The starting design was a 119-residue nanobody, modelled against the strands and neighbouring loops of a bacterial DUF1573 domain-containing protein.

Target sequence: MEPQVAVRQISAKRVATGTWTTEWEIRNLGAASLKILAARFPHGKFRWQELEFAPAIDLGSKEARKLKLEVRCEEPAGAEVENAFLILRVLQREEPWLILARLRVRVSEDGAPATTTELITAQRVGFSSQRAGG

Starting binder sequence: QVQLVESGGGLVQAGGSLRLSCAASGSPVSTAINGWYRQAPGKQRELVATILPNGTTLYADSVKGRFTISRDNAKNTVYLQMNSLKPEDTAVYYCRHIRLRGRSSTSYWGQGTQVTVSS

Predicted structure:
């Protein structure tokens, strides 16, 4: 029942010193449609505040979408950052979930972050005070 | 073998506070995704708070500003400080430990601790 996705970085382009536009492919591996509401990179060495999508991004079963997300990464060339995350806030069947993509970041010679997605976990987030059918 | 023991639940009046503890053995909390979930009668289990290996914390909207997740790596224990409790916070609270090994993970759950908030 939990959402199943694949997440990978396609590219990074410098927009300012230490700031990159990264492109990501997000694929829905499950049978249920998803709505992607927001994305964030938590604080640390690979960080960006939450970006809410208006409108939410529809991602049908087995579909993929490309997203462009900004990130701050100021680490020197050759550095590795473990346990970085891309966090997606999604709806599946109107139920909210967090998708946590654990990333390993390797900083290229030009300073650009190149990531590998090591693991994806999903965490169900409850609705306040509302009951189904009622 | 990984084991989790929750404690600190109980009965409290609305507006009160409780601190839950989750003592882990067999796997360091510092390298795992640790979290607290809750399940009220007739509802699905839901995330309350999580703390990532790098120390980042995440909260359900319903508890932001009232609950704080933290950990003590030396004691290998994860905490949930719950302030300004409301009757709708009444639930069994479970700690979850997601052990990360390379490209795989194993999820462990505690047995749960009851929190009851009376009006």
């Amino acid at each position: 029942m939990e959402p199943q996705v694949a997440v990978r970085q396609i590219s990074a382009k410098r927009v300012a010193t230490g700031t990159w536009t990264t492109e990501w492919e997000i694929r829905n591996l499950g049978a249920a449609s998803l709505k992607i509401l927001a994305a964030r990179f938590p604080h640390g060495k690979f960080r960006w505040q939450e970006l809410e999508f208006a409108p939410a991004i529809d991602l049908g079963s087995k579909e993929a979408r490309k997203l462009k997300l900004e990130v701050r990464c100021e680490e020197p060339a050759g550095a590795e950052v473990e346990n970085a995350f891309l966090i997606l806030r999604v709806l599946q069947r109107e139920e909210p979930w967090l998708i946590l993509a654990r990333l390993r970041v390797r900083v290229s010679e030009d300073g650009a972050p190149a990531t590998t997605t090591e693991l994806i976990t999903a965490q169900r987030v409850g609705f306040s005070s509302q009951r189904a059918g009622g | 073998q990984v084991q989790l023991v929750e404690s600190g639940g109980g009965l409290v009046q609305a507006g009160g506070s409780l601190r839950l503890s989750c003592a882990a053995s067999g796997s360091p909390v510092s390298t795992a995704i640790n979290g607290w979930y809750r399940q009220a009668p007739g509802k699905q289990r839901e995330l309350v708070a999580t703390i990532l290996p790098n120390g980042t914390t995440l909260y359900a909207d319903s508890v932001k500003g009232r609950f704080t997740i933290s950990r003590d790596n030396a004691k290998n224990t994860v905490y949930l400080q719950m302030n300004s409790l409301k009757p709708e916070d009444t639930a069994v609270y479970y700690c979850r430990h997601i052990r990360l090994r390379g490209r795989s993970s194993t999820s462990y759950w505690g047995q749960g601790t009851q929190v009851t908030v009376s009006s």

All structures and outcomes described here were computed predictions, plausible but unverified by measurement. Residues are numbered sequentially along each chain, not by an antibody scheme.

The binder's I33 (CDR1), L52 and P53 (CDR2) gathered around target F85, while T56 and L58 rested on target P42 and I87. CDR3 reached target R102, T117 and L119, and the backbone of framework residue L47 was hydrogen-bonded to that of target R124. Each round was built on, and compared with, the best design so far, termed the reference.

Round 1 introduced G55D+T56S into CDR2, where G55 grazed target H43 and T56 lay against P42. The prediction flagged the pair as probably tighter than the starting design, and it became the reference. D55 had no lasting partner, but S56 kept P42 and hydrogen-bonded to the H43 backbone. Binder Y37 and T50 gained hydrogen bonds to target Q123, as did N54 to the target's N83 backbone, while L52 left target L100. The new bonds may explain the gain, though neither swap was isolated.

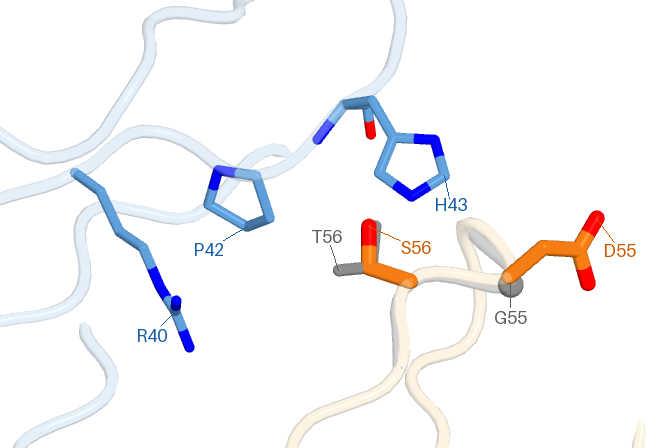
G55D+T56S beside target R40, P42 and H43, with old side chains in gray, new ones in orange and target residues in blue. Only one of the repeated predictions is pictured each time, with dashes for its possible hydrogen bonds; the text follows the consensus of the predictions, so the two can differ.

Round 2 tested L52W at a leucine resting on target F85. The variant was predicted to bind far worse. No reliable pose emerged, perhaps because the bulky indole could not fit beside F85.

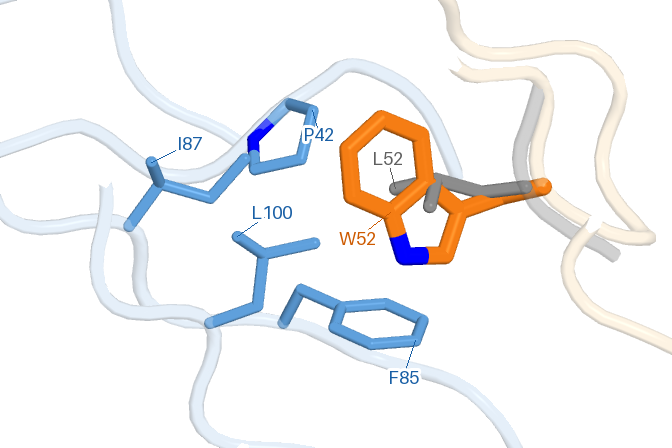
L52W laid onto the reference pose, with target P42, F85, I87 and L100.

Round 3 made the CDR3 swap S105R, where serine had brushed target L119. With arginine in place, predicted affinity fell. R105 leaned on L119 and hydrogen-bonded to the backbone of target I120, so the contacts did not explain the loss.

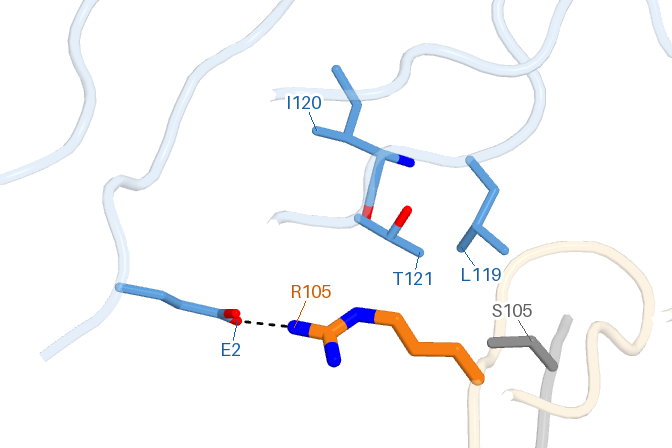
S105R with target E2, L119, I120 and T121.

Round 4, L52R+L58T, replaced the leucines that met target F85 and I87. Its computed binding was much looser than that of the reference. The binder could not be placed with confidence. Charged or polar groups presumably suited this hydrophobic patch poorly, although either swap could have been responsible.

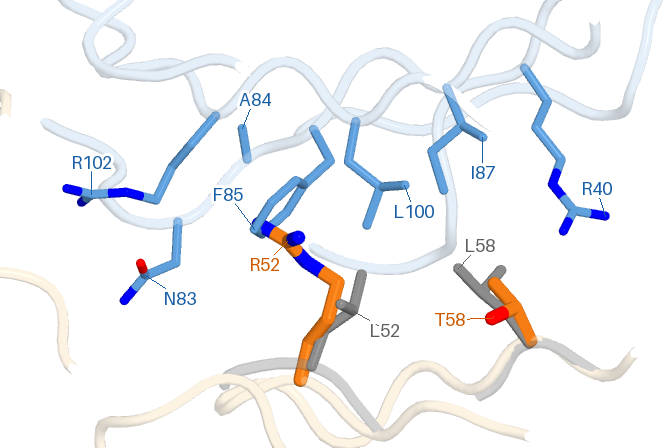
L52R+L58T laid onto the reference pose, with target R40, N83, A84, F85, I87, L100 and R102.

Round 5 tried L100I in CDR3, where the leucine lay against target R102. The variant was predicted to bind better and became the reference. I100 retained R102 and also reached target L119; around target Q123, binder T50 added close contact and Y37 lost its hydrogen bond. Since the two side chains are isomers, branching nearer the backbone may have given a better fit.

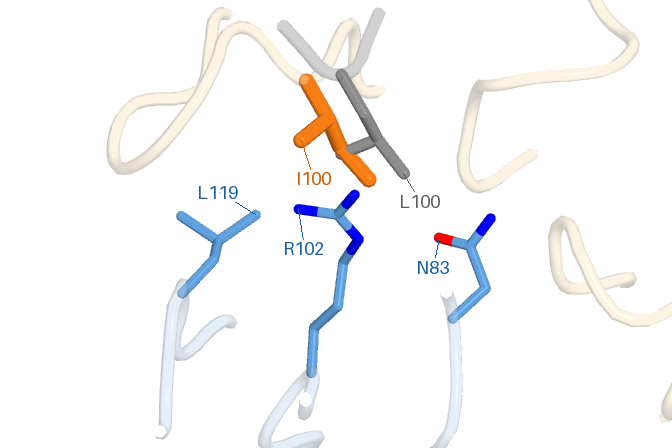
L100I with target N83, R102 and L119.

Round 6, A32S+I100L, changed a CDR1 alanine with no stable target contact and the isoleucine spanning target R102 and L119. When both went into the binder, computed affinity dropped. S32 remained unengaged, and L100 touched the same residues as I100. The result agreed with round 5 and pointed to side-chain shape, although A32S might have contributed.

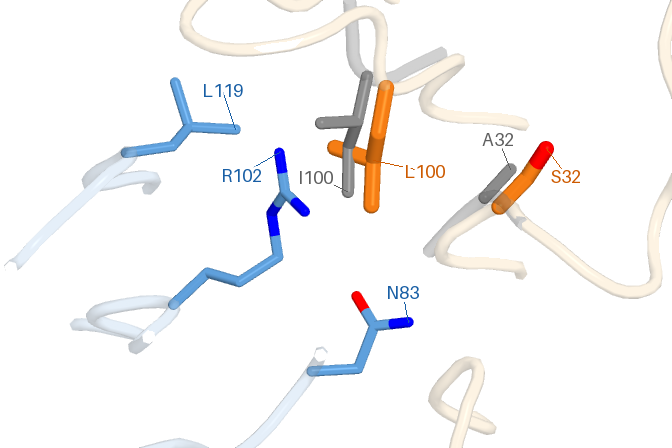
A32S+I100L with target N83, R102 and L119.

Round 7 applied P53L+S56D. The proline had rested on target N83 and F85, and the serine had engaged P42 and the H43 backbone. The prediction flagged the pair as probably far looser than the reference and gave no dependable pose. Losing proline's rigidity, serine's hydrogen bond or both may have unsettled CDR2.

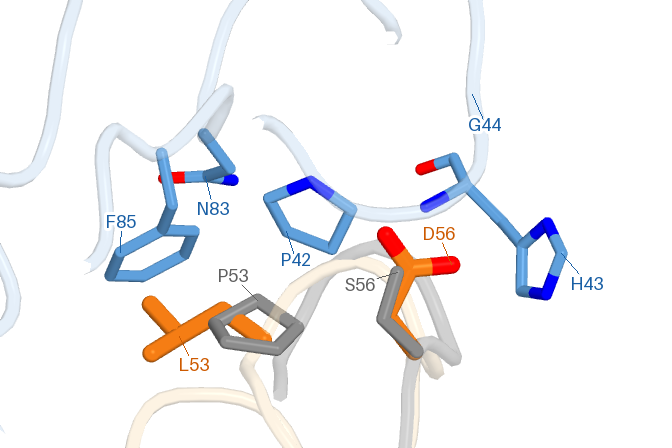
P53L+S56D with target P42, H43, G44, N83 and F85.

Round 8, S56E+S104Y, altered the same serine beside target P42 and H43, along with a CDR3 serine that skimmed target L119. The variant was predicted to bind worse. Y104 found no regular partner, while E56 kept P42 and formed a salt bridge with target R40 but lost the H43 bond. The charge pair may have been a poor exchange for that bond, although the tyrosine's share was unknown.

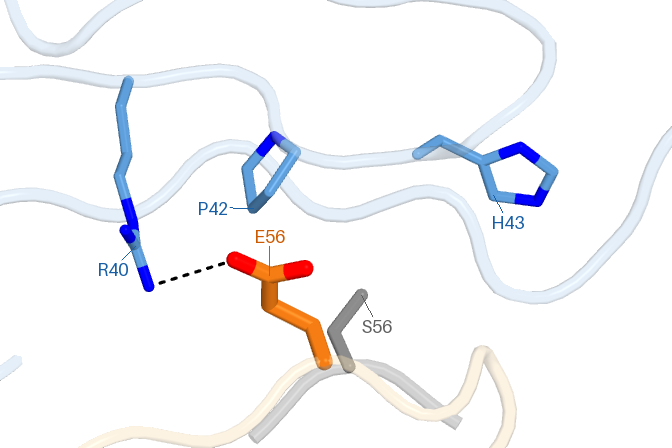
S56E with target R40, P42 and H43.

Round 9 tested S56K alone, again replacing the partner of target P42 and H43. With lysine there, modelled affinity fell sharply. K56 lay against both residues without hydrogen-bonding to the backbone. Like the earlier swaps at this position, this suggested a need for a small side chain with a well-placed hydroxyl; nearby target R40 may also have repelled the lysine.

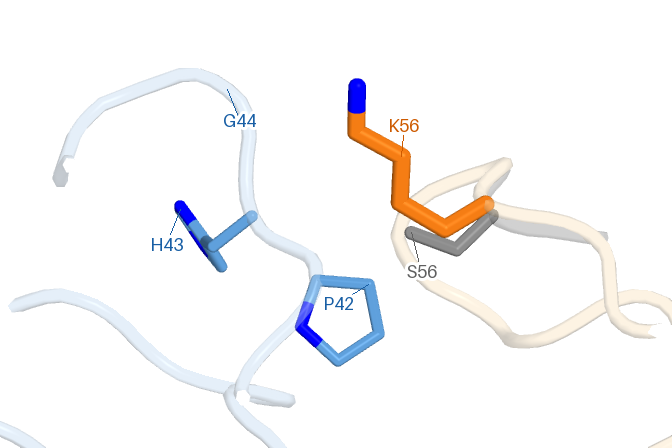
S56K with target P42, H43 and G44.

Round 10 combined T57V+I100V, at a threonine in marginal contact with target R40 and the isoleucine against target R102 and L119. It was predicted to be looser than the reference. V57 stayed marginal, and V100 held only L119. Valine was plausibly too short to reach R102 as well, though its effect was not separated from that of T57V.

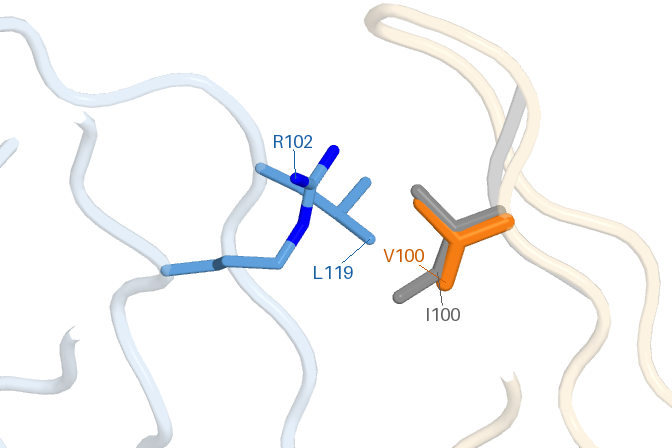
I100V with target R102 and L119.

Round 11 made R96H+I100E in CDR3. The arginine had lightly touched target A122 and Q123, and the isoleucine had bridged R102 and L119. The variant was computed to bind much worse. Neither new residue held a contact, the pose shifted, binder Q44 no longer rested on target R124, and L47 lost both Q123 and its backbone bond to R124. Putting a charge at a hydrophobic contact was a possible cause, as was removing R96.

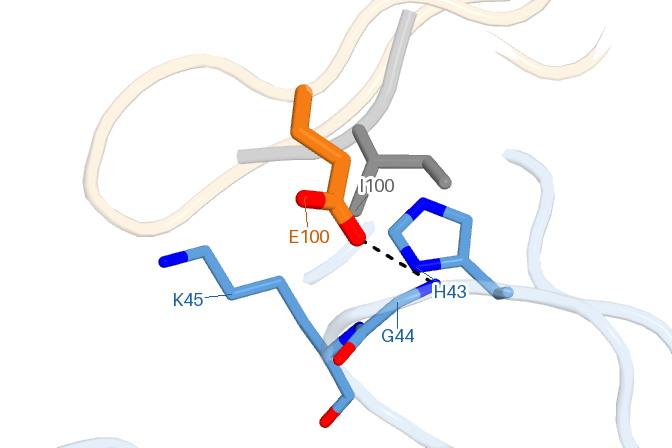
I100E, with the old binder laid onto the new pose and target H43, G44 and K45 drawn.

Round 12, L52I+G102D, changed the leucine on target F85 and the CDR3 glycine whose backbone hydrogen-bonded to target R102. When these entered the binder, predicted affinity declined steeply. Both contacts survived, and binder K43 and L58 newly met target F127 and L98, respectively. The contacts offered no explanation, although altered branching at 52 or the loss of glycine's flexibility could have introduced strain.

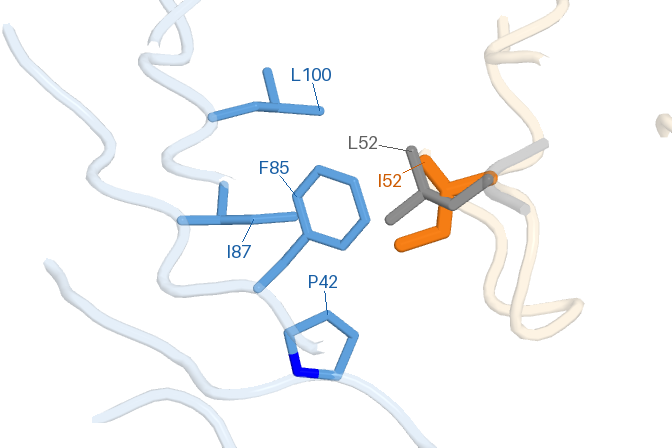
L52I with target P42, F85, I87 and L100.

Round 13 tested R103N at a binder arginine hydrogen-bonded to the backbone of target T117. The prediction flagged the swap as probably looser than the reference. N103 only brushed target E118 and L119, suggesting that asparagine lacked the reach to keep the bond.

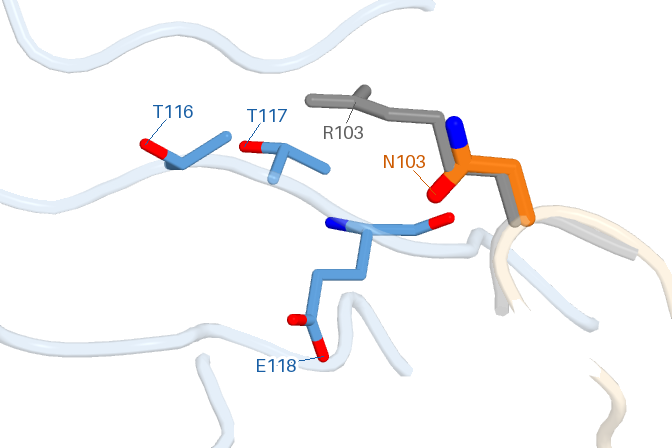
R103N with target T116, T117 and E118.

Round 14, T57D+I100Y, revisited the threonine near target R40 and the isoleucine against target R102 and L119. The variant was expected to bind far worse. D57 made no persistent contact, while Y100 kept both partners. The contacts left so large a loss unexplained; the ring may have crowded the site, or the aspartate may have disturbed CDR2.

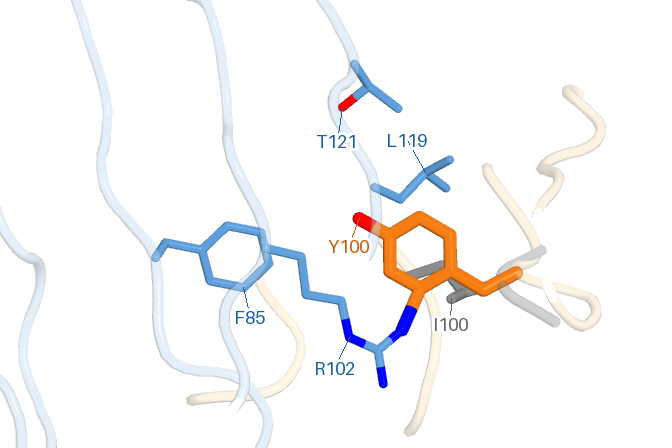
I100Y with target F85, R102, L119 and T121.

Round 15 introduced A32S+I98L, at the unengaged CDR1 alanine and a CDR3 isoleucine that just reached target T121 and Q123. With both swaps, predicted affinity rose, and the variant became the reference. S32 again had no steady partner, whereas L98 settled against T121. That firmer contact was a plausible reason, but neither swap was tested alone.

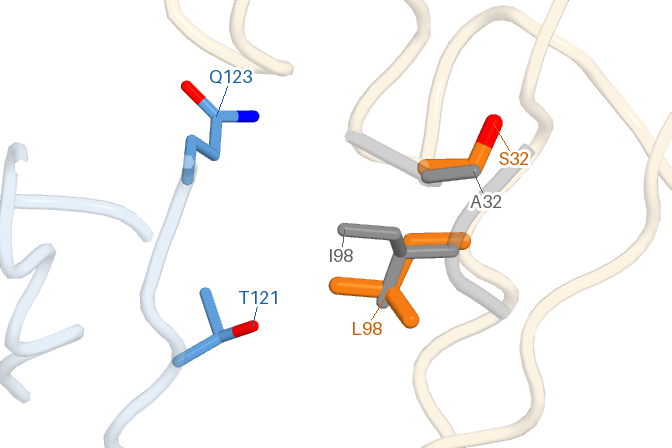
A32S+I98L with target T121 and Q123.

The best design overall thus carried A32S+G55D+T56S+I98L+L100I. It was predicted to bind far better than the starting design, with a confidently modelled interface.

Final binder sequence: QVQLVESGGGLVQAGGSLRLSCAASGSPVSTSINGWYRQAPGKQRELVATILPNDSTLYADSVKGRFTISRDNAKNTVYLQMNSLKPEDTAVYYCRHLRIRGRSSTSYWGQGTQVTVSS

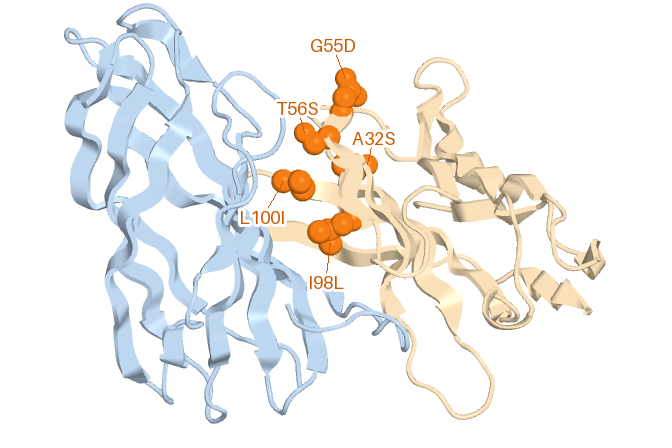
The final complex, with the target in pale blue, the binder in pale orange and side chains that differ from the start as orange spheres.

Taken together, the predictions favored a binder that covered target F85 and I87 with moderately sized nonpolar residues: I33, L52, P53 and L58. In CDR3 they favored aliphatic side chains of particular shape, with isoleucine at 100 against target R102 and L119 and, less certainly, leucine at 98 against T121. Hydrogen bonds to the target backbone appeared to complete the fit, from N54 to target N83, from a small serine at 56 to H43, and from a long arginine at 103 to T117. The favored design also kept binder G102 on target R102, T50 on Q123, and framework Q44 and L47 on R124. The predictions argued against bulk at binder position 52, long or charged residues at 56, shortening R103 and arginine at 105. On the weaker evidence of paired swaps, they also disfavored polar residues over the F85 and I87 patch, replacing P53 or G102, and smaller, aromatic or acidic residues at 100.